Target, a bacterial homing endonuclease LAGLIDADG domain-containing protein: MRKDKHKAISLRLKGKSYSEIQTLLSIPKSTLSGWLSQITLPSKSKRRLAQKAYKKSIKALLKRNKNQTTLAIARAQDNQKNASREIKQLSKDNLLILGVALYWAEGYKRAVVRNGKEVTSHPVSLTNSDPYLIKAFLRFIKEYCLVPNEKIKANLRIFPHQNEKKVLDYWQNLTDLPLTNFGKTYRGVSISSRGKKPYNRLKNGIIQIVVANTPLFHKIMGYIEGIKKMI

Starting design, a 79-residue minibinder: SEAEKLAKEIADKVLMKHGGGPRGLEALAEMSLREGLDEKIFKVAAKAFVKKQLPDYDDATIDEQAEYFLEYFREVKPQ

Folding the sequences together gives this model.
């Protein structure tokens, strides 16, 4: 082992650190420091050691930055998870407020015009691409308004290259509506959505829920007015 | 102290002339040894050198980065 002093000197002159020589030769750093600290290192060896130290510095800094981002993401996920657990159930009263608020924001409310004249009939109609927004609205329609599945129609709109069967299967499974209640799929281009994301955020197209029930429409509008009165 | 002031001046001069990479570290150590700085004062120079390049980082991060440069100084310092 002490006969390895000559090899330690050779490695040192090549720019190996005390730690590297300790690993290669199994010699304690204190012994290496005593043997080798008086050696004048060539410029190339000093440069290697400086590059090694700098590389360690950069690696540690990059790891720290990645860890800080990871911690922030974890905190956000924990906050969302904890808030999600506070929603324990959707009561009948919750479904009313939720469904009416969805219709207030996204429902078709303007007077129906045919042949230049306003008509008195009006559907309950809501169009969206968000699967859980649609499910929530359908729960309001089915469970609060007591509309049977047979009376709920759905119309799909897809982009030119989307697979119609795949999109229909998706929405049918989500809505649990009879296939016969789906109208013809409209295949067209939404100018407002064209080219905004990797093939736009609407990968399952857009669904319109329609209930042909004018009294129900006015009841929902009355619920909206009732909420306005309480604000 | 007068030695800490000199360390900071060396750090500024080295950064300006040699940059902040491995050649900057070589020059920082060489000038520090030439001026007779010990390890304690060299770490002051190293912290100033790092802080100038990473002004928005906290002191613990600056100290950790400077410690890697101190390891280099220990490697090249004659006994």
């Amino acid at each position: 082992m002490r006969k390895d002093k000559h090899k330690a000197i050779s490695l040192r002159l090549k720019g190996k650190s005390y730690s590297e020589i300790q690993t290669l030769l199994s010699i304690p750093k204190s012994t290496l420091s005593g043997w080798l600290s008086q050696i004048t290192l060539p410029s190339k060896s000093k440069r290697r050691l400086a590059q090694k130290a700098y590389k360690k510095s950069i690696k540690a800094l990059l790891k720290r930055n990645k860890n800080q981002t990871t911690l922030a993401i974890a905190r956000a996920q924990d906050n969302q998870k904890n808030a999600s657990r506070e929603i324990k159930q959707l009561s009948k009263d919750n479904l009313l407020i939720l469904g009416v608020a969805l219709y207030w924001a996204e429902g078709y409310k303007r007077a129906v015009v045919r042949n230049g004249k306003e008509v008195t009939s009006h559907p309950v109609s809501l169009t969206n691409s968000d699967p859980y927004l649609i499910k929530a609205f359908l729960r309001f329609i089915k469970e609060y308004c007591l509309v049977p599945n047979e009376k709920i129609k759905a119309n799909l709109r897809i982009f030119p290259h989307q697979n119609e069967k795949k999109v229909l299967d998706y929405w049918q499974n989500l809505t649990d509506l009879p296939l016969t209640n789906f109208g013809k799929t409209y295949r067209g281009v939404s100018i407002s959505s064209r080219g905004k994301k990797p093939y736009n955020r609407l990968k399952n197209g857009i669904i319109q829920i329609v209930v042909a029930n004018t009294p129900l429409f006015h009841k929902i509008m009355g619920y909206i007015e009732g909420i306005k009165k309480m604000i | 102290s007068e030695a800490e002031k000199l360390a900071k001046e060396i750090a500024d001069k080295v950064l300006m002339k040699h940059g902040g990479g491995p050649r900057g570290l070589e020059a920082l150590a060489e000038m520090s040894l030439r001026e007779g700085l010990d390890e304690k004062i060299f770490k002051v120079a190293a912290k100033a050198f790092v802080k100038k390049q990473l002004p928005d980082y906290d002191d613990a991060t600056i100290d950790e980065q400077a410690e890697y440069f101190l390891e280099y100084f220990r490697e090249v310092k004659p006994q």

The site centres on a helical stretch of the target, where Leu49, Ala50, Ala53, Tyr54, Ala60 and Leu61 offer packing surface among the basic residues Lys46, Arg47, Lys56 and Arg64. The binder lays its second and fourth helices against this stretch and also reaches target Arg12 and Tyr18. All structures and outcomes here are computed, and none is confirmed by experiment. Each variant is built on and compared with the best design so far, called the template.

The first variant combines Tyr57Phe, Gln65Leu and Tyr68Glu. Loop residue Tyr57 touches target Leu61 and hydrogen-bonds to target Asn65. On the fourth helix, Gln65 bonds to target Ser57, and Tyr68 covers target Lys56, Ser57 and Ala60. The variant is predicted to be a far weaker binder than the template. It has no reliable docked position, and the three effects cannot be separated.

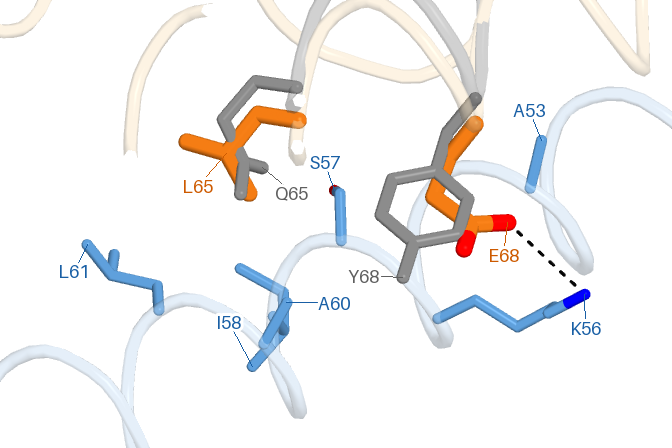
Tyr68Glu and Gln65Leu near target Lys56, Ser57, Ala60 and Leu61, with old side chains gray, new ones orange and target residues blue. Only one of the repeated predictions is pictured each time, with dashes for its possible hydrogen bonds; some don't hold up in repeat predictions, and the text doesn't count them.

Glu26Val replaces a second-helix residue that touches target Ala50 and forms a salt bridge with target Arg47. Against the template, it ranks higher for predicted binding and is carried forward. Valine rests against target Lys46 and Arg47, while binder Glu30 gains a salt bridge to that lysine. Basic side chains have long hydrocarbon stems, which may suit a small nonpolar neighbour.

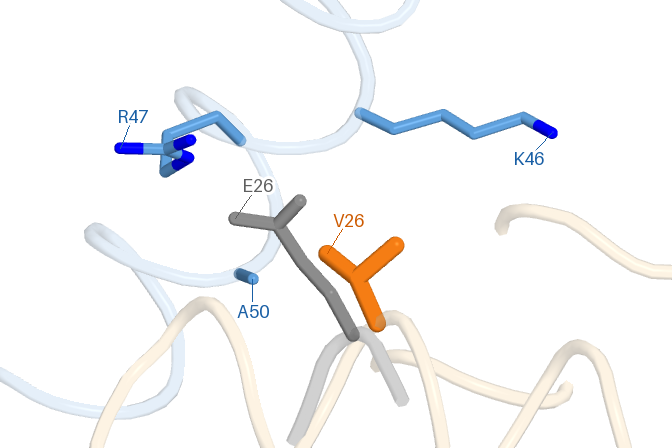
Glu26Val beside target Lys46, Arg47 and Ala50.

The second helix is next changed by Arg23Glu, Leu25Tyr and Glu30Tyr. Arg23 faces the like charge of target Arg47, Leu25 touches target Ala50, and Glu30 pairs with target Lys46. What follows is a predicted enhancement of binding, and all three mutations enter the template. Glu23 turns repulsion into a salt bridge, and Tyr30 lies against target Lys46. Tyr25 spreads over target Ala50, Ala53 and Tyr54 and hydrogen-bonds to target Ser57. Elsewhere, binder Glu64 pairs with target Arg64. Charge matching and wider packing may both contribute.

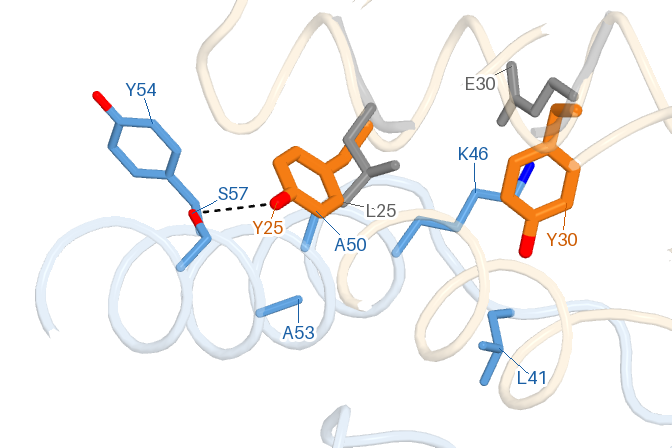
Leu25Tyr and Glu30Tyr near target Lys46, Ala50, Ala53, Tyr54 and Ser57, with the old binder laid onto the new pose.

Tyr25Leu reverses just one of those mutations, removing the ring that spans target Ala50 to Ser57. It produces far looser modelled binding. Leucine reaches only target Ala50, suggesting that tyrosine's broad coverage and hydrogen bond matter greatly.

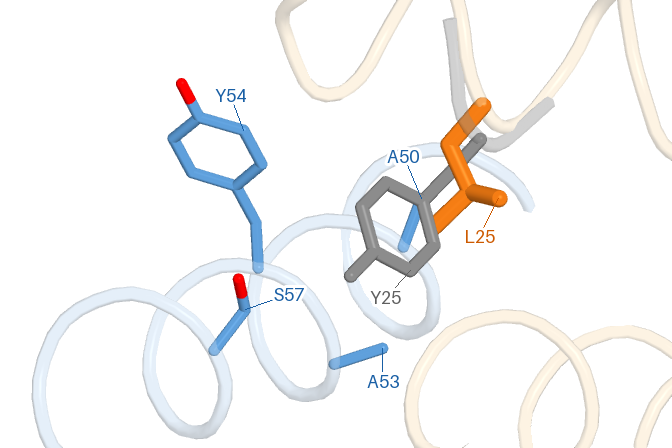
Tyr25Leu beside target Ala50, Ala53, Tyr54 and Ser57.

Pro22Trp, Tyr30Glu and Gln65Ile come together. Pro22, on the second helix, sits among target Arg47, Ala50, Gln51 and Tyr54, Tyr30 touches target Lys46, and Gln65 bonds to the backbone of target Ser57. In prediction, the set falls far short of the template. Tryptophan keeps proline's partners, Glu30 regains its salt bridge, and isoleucine touches target Ser57 and Leu61 without the hydrogen bond. Binder Val26, Tyr68 and Tyr72 each lose an interaction, so the helices may sit less well.

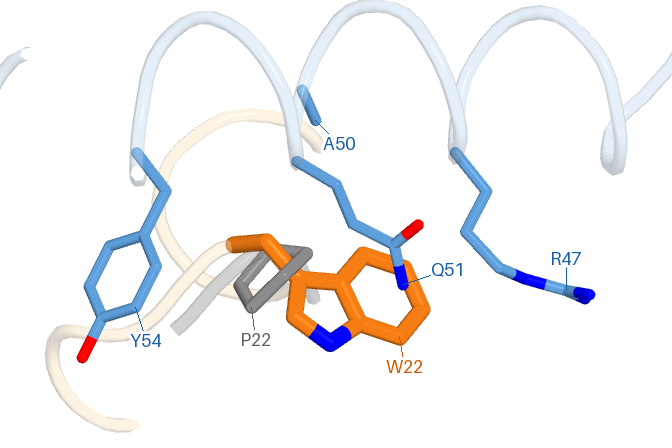
Pro22Trp among target Arg47, Ala50, Gln51 and Tyr54.

Glu23Tyr replaces the acid paired with target Arg47. With it, the binder is expected to bind far less avidly, and no dependable complex emerges. The lost salt bridge probably contributes, but earlier designs dock with arginine here, so the ring itself may also fit poorly.

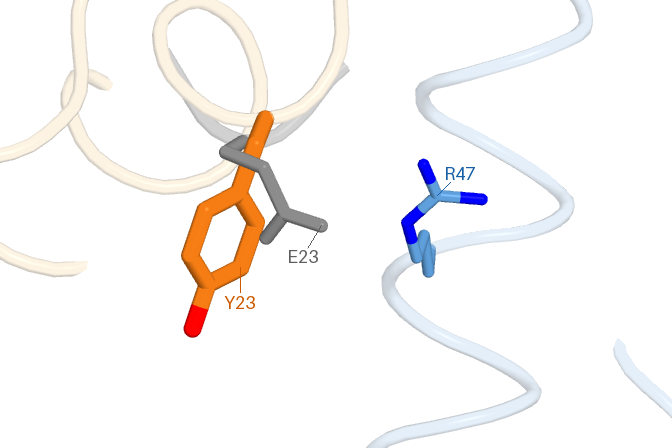
Glu23Tyr beside target Arg47, laid onto the template's pose.

Lys17Gln, Tyr25Met and Tyr68Gln alter a first-helix lysine with no steady target contact and two tyrosines flanking target Ser57. This variant is a far weaker predicted binder, and its placement is uncertain. Loss of both rings is a plausible cause, although no mutation is isolated.

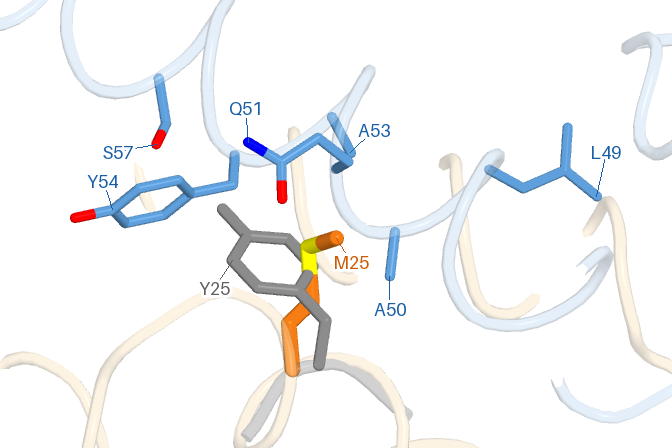
Tyr25Met near target Ala50, Ala53, Tyr54 and Ser57, laid onto the template's pose.

Tyr25His puts a smaller ring in place of the one bonded to target Ser57. Benchmarked against the template, it ranks lower for computed binding. Histidine still covers target Ala50, Ala53 and Tyr54 but lacks the hydrogen bond. The loss is milder than with leucine, suggesting that both ring and hydroxyl count.

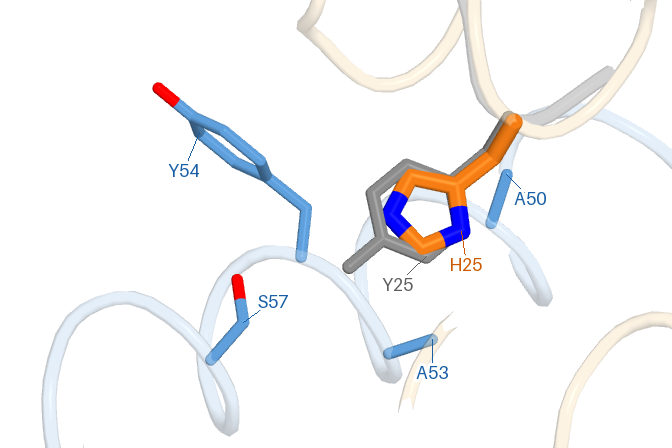
Tyr25His beside target Ala50, Ala53, Tyr54 and Ser57.

Pro22Asp changes the residue nestled between target Arg47 and Tyr54. Severe impairment of binding is predicted, with no well-defined docking. Despite the nearby arginine, a carboxylate is probably costly to bury against target Ala50 and Tyr54.

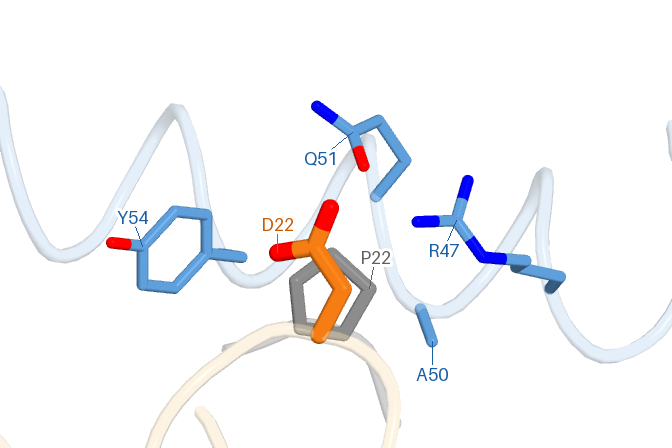
Pro22Asp among target Arg47, Ala50, Gln51 and Tyr54, laid onto the template's pose.

Gly20Asp adds a side chain at a loop position that only grazes target Tyr54. It produces roughly equivalent modelled binding, and the template stands. Aspartate makes the same marginal contact, so its charge probably stays in solvent.

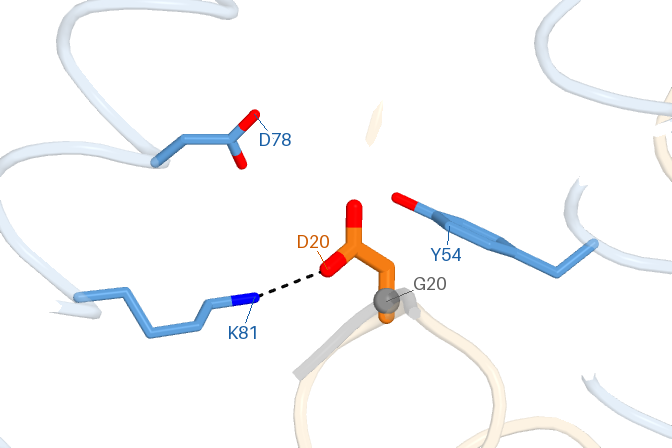
Gly20Asp with target Tyr54, Asp78 and Lys81.

Gln65Ile, Tyr68Asn and Gln79Met replace two neighbours of target Ser57 and the terminal glutamine, which hydrogen-bonds to target Ser33 and, through backbone bonds, to target Ser37 and Gln38. The set greatly underperforms the template in prediction. No trustworthy arrangement remains to show which loss matters most.

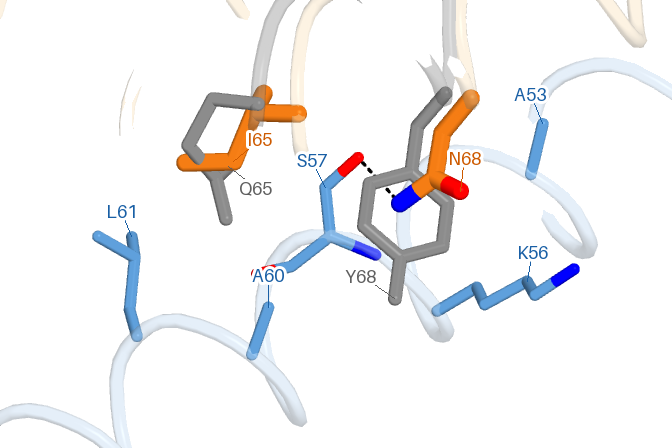
Tyr68Asn and Gln65Ile near target Lys56, Ser57, Ala60 and Leu61.

Lys17Asp reverses a first-helix charge that has no steady partner on the target. The binder is then expected to hold the target far less avidly, and it finds no settled position. The contacts do not explain this, though aspartate may destabilise the helix.

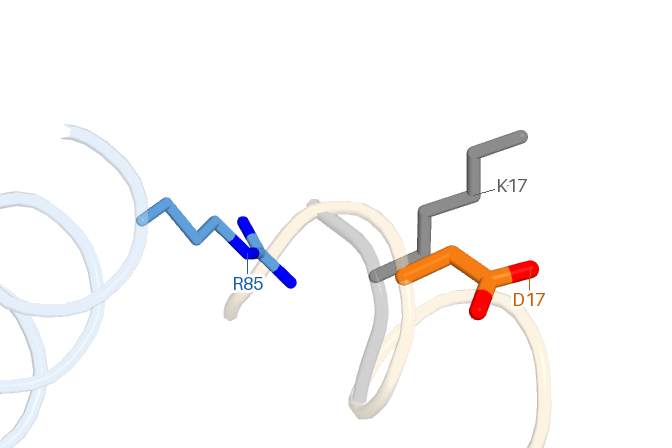
Lys17Asp with target Arg85, laid onto the template's pose.

Pro22Val, Glu23Asp and Ala60Asp change two neighbours of target Arg47 and a fourth-helix alanine that brushes target Arg64. The variant is about the same as the template in predicted binding and is not kept. Valine touches target Arg47, Gln51 and Tyr54, Asp23 preserves the salt bridge, and Asp60 stays peripheral. Conserving a compact nonpolar residue beside an acid probably explains the tolerance.

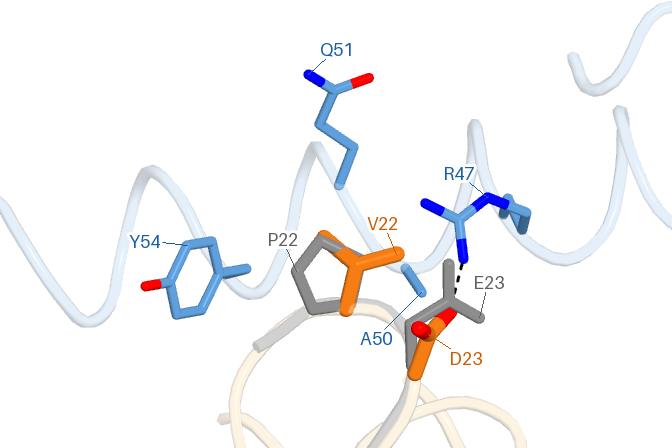
Pro22Val and Glu23Asp near target Arg47, Ala50, Gln51 and Tyr54.

Glu75Tyr replaces a fourth-helix acid that forms a salt bridge with target Arg12, bonds to the backbone of target Tyr18, and touches target Ser17 and Leu49. It ranks far lower for computed binding and cannot be placed reliably. A bulky neutral ring probably cannot reproduce this polar network.

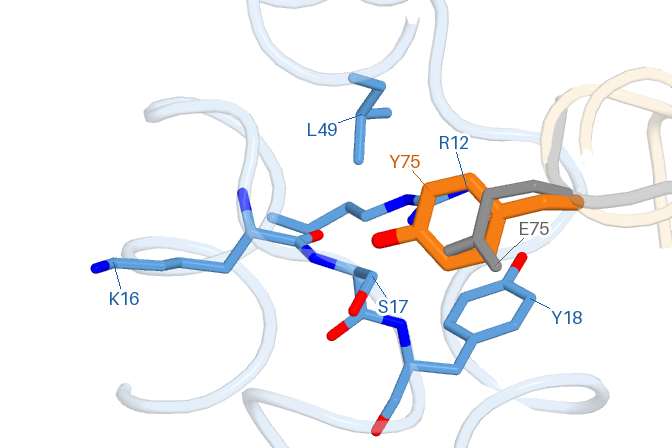
Glu75Tyr near target Arg12, Ser17, Tyr18 and Leu49, laid onto the template's pose.

One turn away, Tyr72Leu changes a residue that lies on target Leu49 and Ala50 and bonds to the backbone of target Lys46. A large predicted impairment follows, with no clear binding mode. Leucine has no hydroxyl and probably lacks the reach to fill this space.

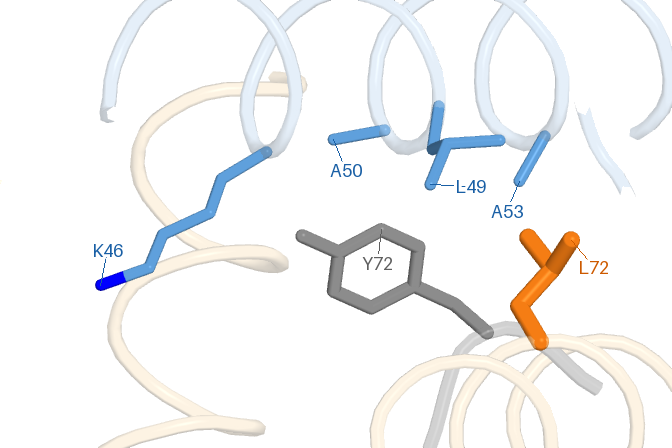
Tyr72Leu near target Lys46, Leu49, Ala50 and Ala53, laid onto the template's pose.

Lys17Met, Gly19Glu and Tyr68Thr alter two residues without steady target contacts and the ring over target Lys56, Ser57 and Ala60. They produce far looser modelled binding and an uncertain complex. Every variant lacking Tyr68 fares badly, but each carries other mutations, so its importance remains an inference.

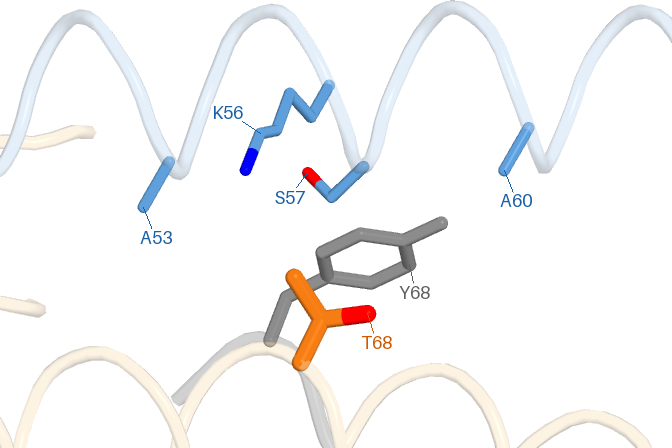
Tyr68Thr near target Ala53, Lys56, Ser57 and Ala60, laid onto the template's pose.

Met16Thr, Gly20Tyr and Gly21Phe replace a first-helix methionine with no steady target contact and two loop glycines that skim target Tyr54. The set underperforms the template in prediction. Thr16 gains no partner, and both rings make only glancing contact. The contacts offer no clear cause, though the loop may need glycine's flexibility at position 21.

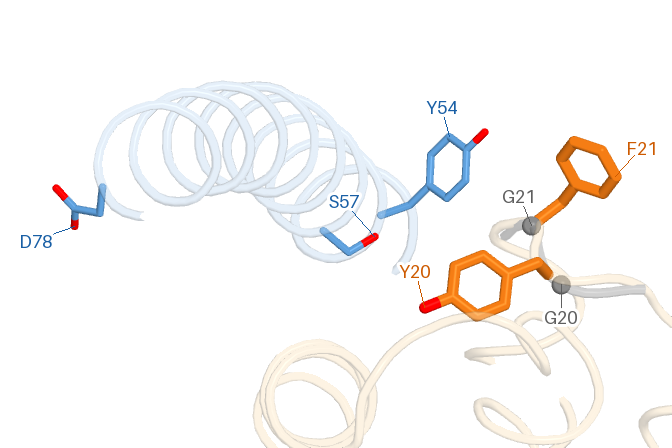
Gly20Tyr and Gly21Phe with target Tyr54, Ser57 and Asp78.

The best design carries Arg23Glu, Leu25Tyr, Glu26Val and Glu30Tyr. Its interface is modelled with confidence, and its predicted binding is far better than that of the starting design.

Final design: SEAEKLAKEIADKVLMKHGGGPEGYVALAYMSLREGLDEKIFKVAAKAFVKKQLPDYDDATIDEQAEYFLEYFREVKPQ

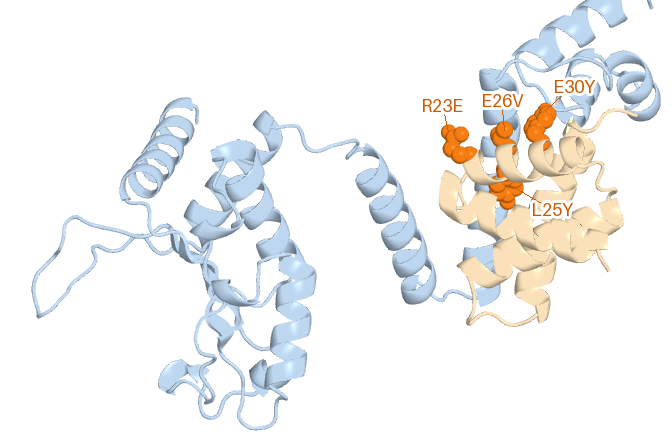
The final complex, with the target pale blue, the binder pale orange and side chains that differ from the start as orange spheres.

Against this target, the predictions favor tyrosines that both cover the alanine-rich helical surface and hydrogen-bond to it, most clearly at binder positions 25 and 72. Tyr68 probably adds important packing, while Tyr30 is never tested alone. They also favor acids facing arginines, with glutamate or aspartate at 23 for target Arg47 and glutamate at 75 for target Arg12. Compact nonpolar residues suit binder positions 22 and 26. The changes to avoid are shrinking the central tyrosines, exchanging those acids for rings, and placing aspartate at 22 or 17, while adding charge or bulk to the glycine loop brings no predicted gain.